A minibinder for a GIY-YIG domain-containing protein

The starting design has 67 residues, with three helices and two short strands. It rests its first helix, the following loop and its strands against the target, a GIY-YIG domain-containing protein.

Target sequence: MVYVYLLECKDGSLYTGIANDLNKRIREHRTGRGAKYTRGRGPLHLRYVELQLDKGDALRREREIKKMSRRQKLLLLETLCLLPDADAGS

Starting binder: QEKEKKRLYKKALKAIIEALKEGFIPPRPLKGFVLPGQVVSYEKFANDPELKKLYEEYLKLYEKAAQ

A model of the two together, with the target as the first chain:
Amino acid sequence: MVYVYLLECKDGSLYTGIANDLNKRIREHRTGRGAKYTRGRGPLHLRYVELQLDKGDALRREREIKKMSRRQKLLLLETLCLLPDADAGS
Amino acid sequence: QEKEKKRLYKKALKAIIEALKEGFIPPRPLKGFVLPGQVVSYEKFANDPELKKLYEEYLKLYEKAAQ
């Protein structure tokens, strides 16, 4: 199981990442031991999480999200509040 | 495999609760989890006492943080 996530930096920019252990990875970012992009840009806030069962799918999803414009990412953040019963069809 | 999905839901919800407690998440509603190809309804939690307890814990923490 792999998490695909977005962190919001102090300036409002969005960082895309994956991790097996979500909270450990966020702590690494917040202590300056994550990616260079997030270093010095705290406080960092988790704005989006999705689960992928396969690491290959998580990497593909990460690449897809990284290609999104800021506007597209902001729309994605609005879906983090998971829709009630959106897949009611079998 | 439905038991495996429930195990993953519990693990993910515990991680989200931990993130909320550590202040990693700004207060906002979370009504389910995103899995590949679907949004998981909280109504599927109703038949699992541990998932229900975890969801109720999340809601209480969210309400306090939103005030």

Helix 1 touches target M1, N23, R27 and L51. In the loop, F24 lies against target N23, I26, R27 and R30, while V34 in strand 1 pairs its backbone with target L51. Residues not marked "target" belong to the binder. All structures and binding effects here are computational predictions, not experimental measurements.

1. A12->V + K31->R + P36->N + A46->E is predicted to stabilize the complex and becomes the current lead. Unlike proline, N36 has a backbone NH to donate, and it hydrogen bonds to the backbones of target L51 and L53, plausibly extending the strand pairing. V12 keeps its contact with target L51, R31 only grazes the target, and E46 makes no lasting contact.

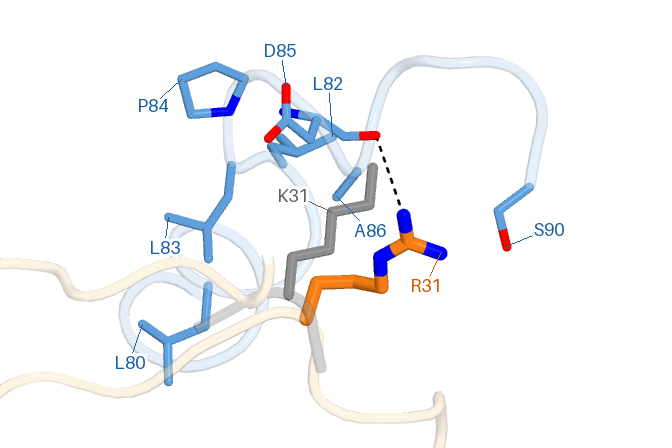
K31->R near target L80, L83 and D85, with the old side chain gray, the new one orange and target residues blue. In every panel, a dashed line is a polar contact in that particular model; some don't hold up in repeat predictions, and the text doesn't count them.

2. With R28->L + N36->L, predicted binding is weaker, so the lead stands. L36 still pairs with target L51 but loses the hydrogen bond to target L53, suggesting that asparagine's polar amide is useful here. Position 28 only brushes the target in either form.

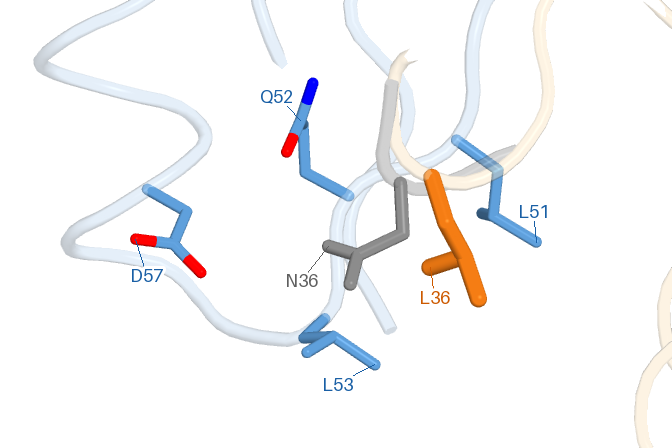
N36->L beside target L51, Q52 and L53.

3. E18->Q + E22->D + I25->A + V39->I is computed to be favorable and is carried forward. The shorter D22 keeps the salt bridge to target R27 and now also packs against it, while the A25 backbone bonds to target H45. Q18 and I39 retain their partners. V12 and I16 gain contacts with target Y3 and V49, so helix 1 may sit more snugly, although N36 loses its bond to target L53.

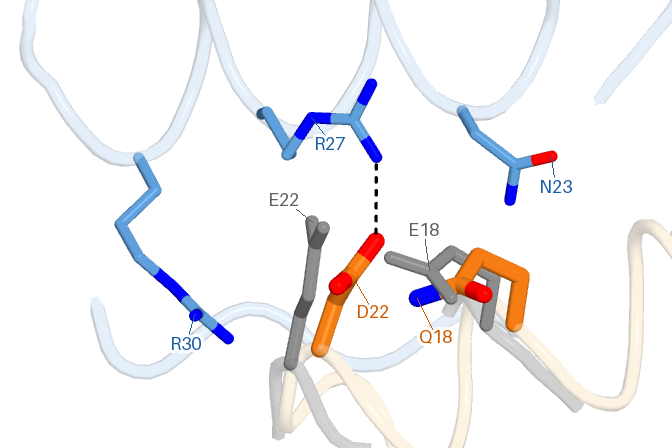
E22->D and E18->Q with target N23, R27 and R30.

4. R7->A + F33->I is predicted to be highly damaging and is dropped. R7 only grazes target M1, whereas F33 covers target V49, a contact the smaller, branched isoleucine loses. The backbone bond between F24 and target L46 also disappears. Removing the aromatic ring seems the likelier cause.

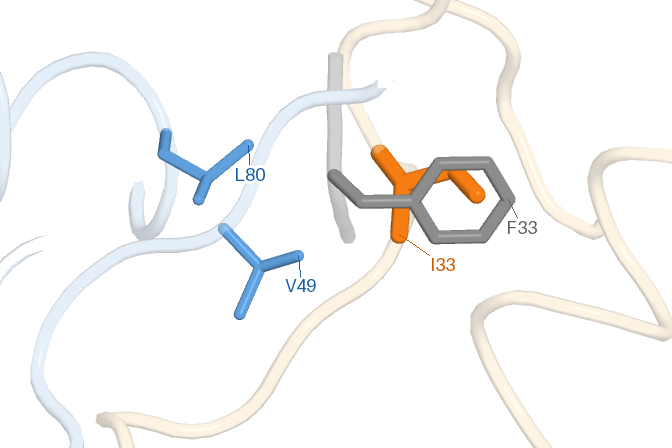
F33->I near target V49 and L80.

5. R28->I + F33->Q is computed to be very unfavorable, leaving the lead in place. The mutant cannot be placed reliably, so its contacts are unknown. It gives up the arginine that pairs with target E78 and puts a polar amide where a ring meets hydrophobic target V49, probably a poor match.

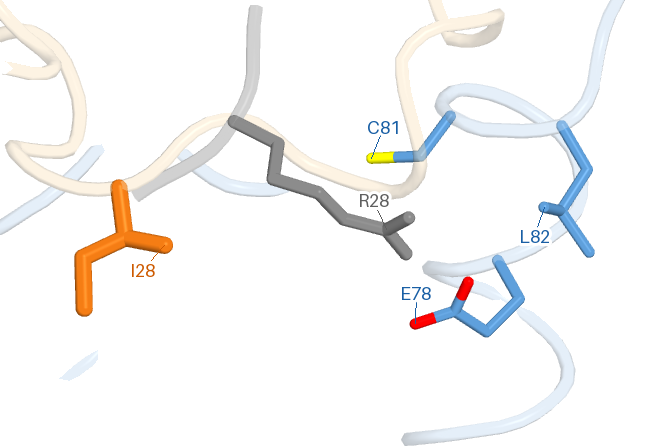
R28->I laid onto the earlier design's pose, near target E78, C81 and L82.

6. Predicted binding is much weaker for F33->W + V34->I + K52->E, which is discarded. Neither W33 nor I34 holds a steady contact, so the backbone pairing with target V49 and L51 is gone. Two enlarged neighbors may be more than this strand can accommodate. Position 52 stays out of the interface.

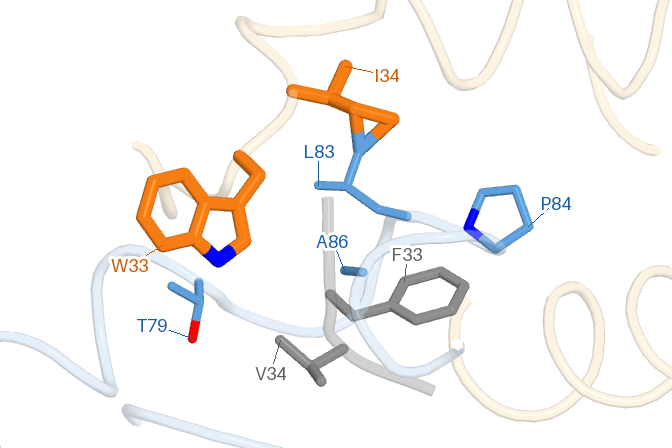
V34->I and F33->W, with the old binder laid onto the new pose, near target T79, L83, P84 and A86.

7. A15->I + R31->L + S41->D + E43->N is predicted to destabilize the complex severely and is not kept. No dependable binding geometry emerges. In the lead, the A15 backbone bonds to target N23 and R31 forms a salt bridge with target D85, so crowding at the first site or lost charge at the second could contribute.

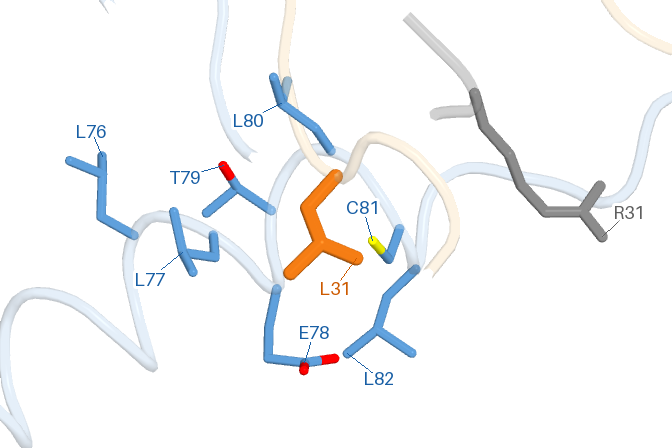
R31->L laid onto the earlier design's pose, beside target L76 through L82.

8. L13->I + E43->K is predicted to be advantageous and becomes the current lead. Position 13 has no steady target contact, and K43 only skims target P84, D85 and A86. Lysine may suit the acidic surroundings better than glutamate, but R31 loses its salt bridge, and the contacts do not explain the gain.

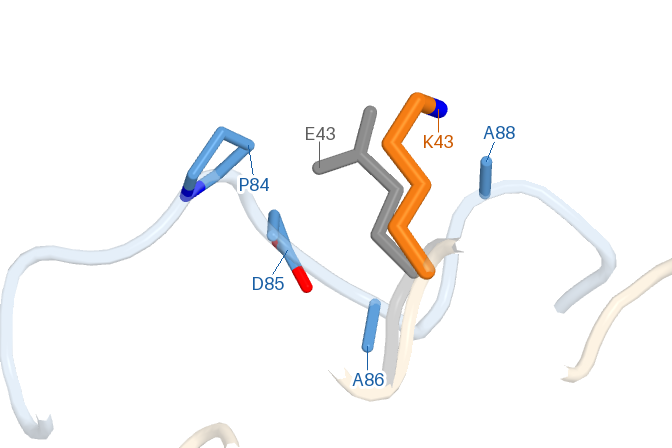
E43->K near target P84, D85 and A86.

9. K11->L + A15->S + F24->L + L30->Y is computed to be strongly unfavorable and is set aside. L24 loses both the packing against target R27 and the backbone bond to target L46, suggesting that leucine fills this site less well than a flat ring. L11 also loses target Y3. New hydrogen bonds from S15 and Y30 apparently do not compensate.

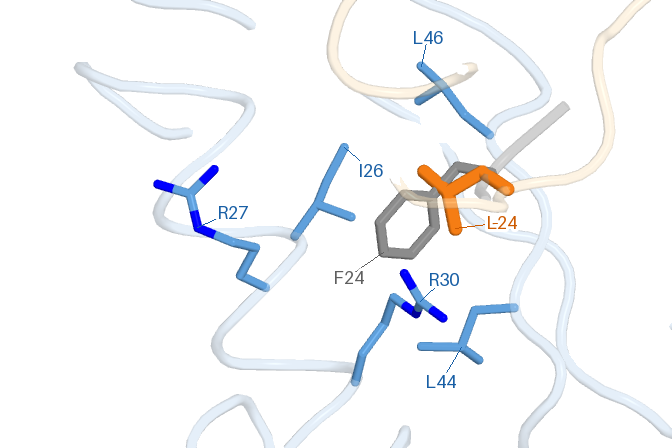
F24->L among target I26, R27, R30, L44 and L46.

10. For N47->S + L59->K + L61->V, predicted binding is stronger, and all three replacements are kept. Where L59 has no steady partner, K59 forms a salt bridge from helix 3 to target D87. This is the likeliest source of the gain, since S47 and V61 remain outside the interface.

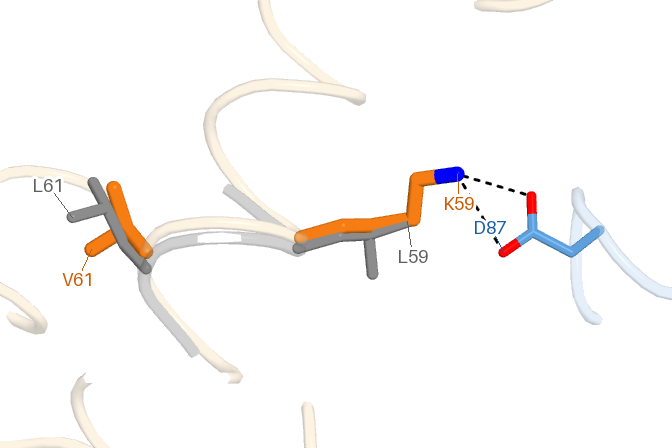
L59->K and L61->V with target D87.

11. Q1->S + A15->S + R28->E is predicted to be tolerated, with no clear gain, so the lead is unchanged. S15 adds a hydrogen bond to target Y3, and S1 stays clear of the target. Reversing the charge at 28 removes a salt bridge with target E78 but also a likely repulsion from target R47, and these effects may cancel.

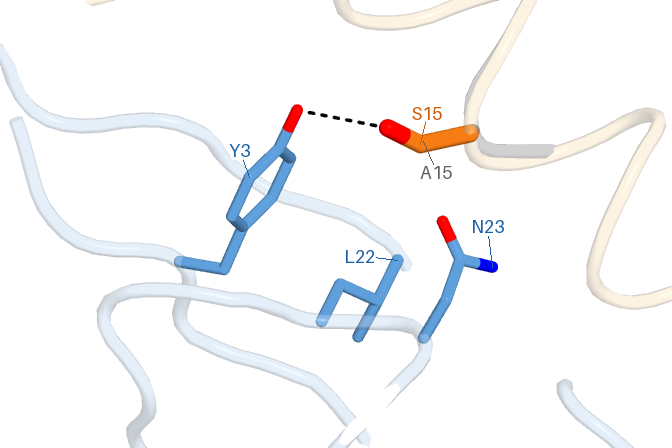
A15->S near target Y3, L22 and N23.

12. L8->M + Q18->L + F24->D + I39->V is predicted to destabilize the complex greatly and is rejected. D24 touches only target P43, abandoning all of phenylalanine's partners, while the other replacements keep theirs. A small charged group is probably ill suited to packing against target I26 and L44, even with arginines nearby.

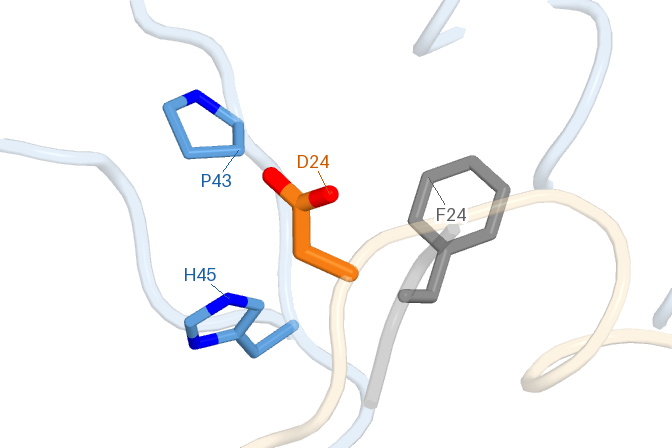
F24->D, with the old binder laid onto the new pose, near target P43 and H45.

13. P29->L + L30->A + V34->I is computed to be unfavorable and is not adopted. I34 preserves valine's packing and backbone bonds, but A30 no longer reaches target R47, and F33 slips off target V49. Losing the rigid proline and the leucine at 30 may loosen the approach to strand 1.

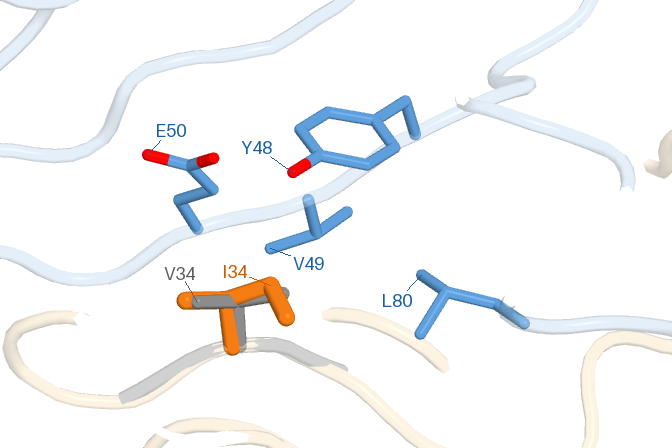
V34->I beside target Y48, V49 and E50.

14. R28->F + R31->G gives weaker predicted binding, and the lead stays. G31 keeps the backbone pairing with target L80 but loses arginine's hydrogen bond to target L83 and its packing there and on target D85. F28 finds no steady partner. Glycine's flexibility may add to the cost.

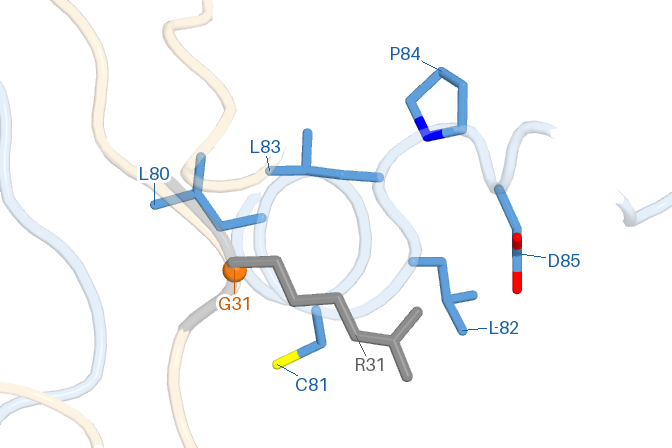
R31->G near target L80, L83 and D85.

15. A25->V + L30->M + Y42->F + K43->A is computed to be roughly neutral and is not carried forward. M30 spreads across target L46 through V49 and target L80, and A43 still touches target A86. V25 and F42 make little or no contact. The wider packing may be offset by V12 losing target Y3 and Y55 losing target A86.

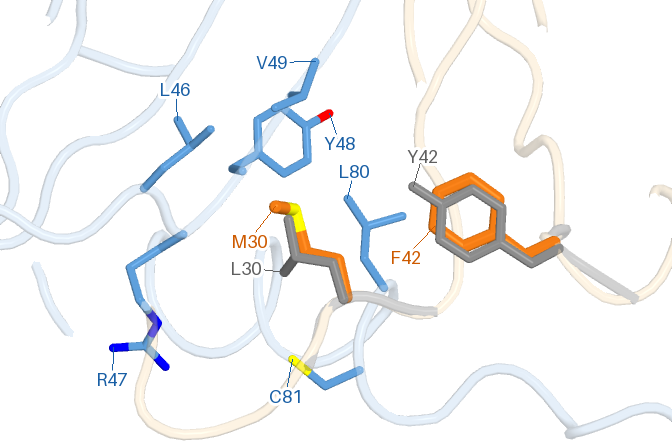
L30->M and Y42->F with target L46 through V49, L80 and C81.

16. K11->R + R28->G + N36->R is predicted to be very damaging and is dropped. R36 still touches target L53 but lacks the lead's hydrogen bonds to target L51 and L53, which may fray the end of the strand. R11 loses target Y3, and G28 makes no lasting contact, so the cause may be shared.

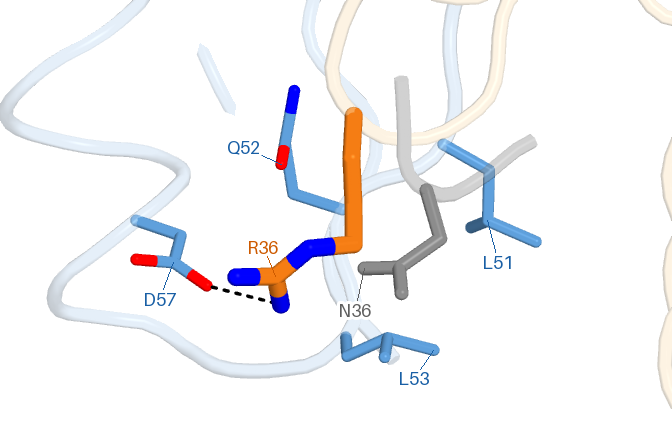
N36->R beside target L51, Q52 and L53.

The best design is mutant 10, which also carries the replacements of mutants 1, 3 and 8. Its predicted binding is much stronger than that of the starting design, and its interface is modelled with confidence.

Final binder: QEKEKKRLYKKVIKAIIQALKDGFAPPRPLRGFVLNGQIVSYKKFESDPELKKLYEEYKKVYEKAAQ

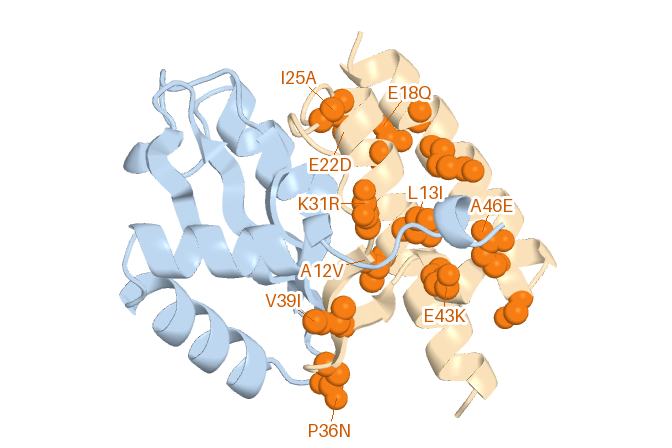
The final complex, with the target pale blue, the binder pale orange and side chains that differ from the start as orange spheres.

The predictions favor a binder that combines aromatic packing with backbone pairing, though no replacement is tested alone and each position's role is inferred. F24 packs among target I26, R27, R30 and L44, and F33 covers target V49. Next to it, compact V34 and polar N36 hydrogen bond along the backbone of target V49, L51 and L53. Around this core, the favored side chains are a short acid at 22 for target R27, a long arginine at 31 reaching target L83 and D85, a lysine at 59 for target D87, and leucine or methionine at 30.

The predictions argue against replacing either phenylalanine, putting leucine or arginine at 36, or stripping the arginine from 31. Bulk at 15 is also suspect, although serine appears tolerated there, as does glutamate at 28.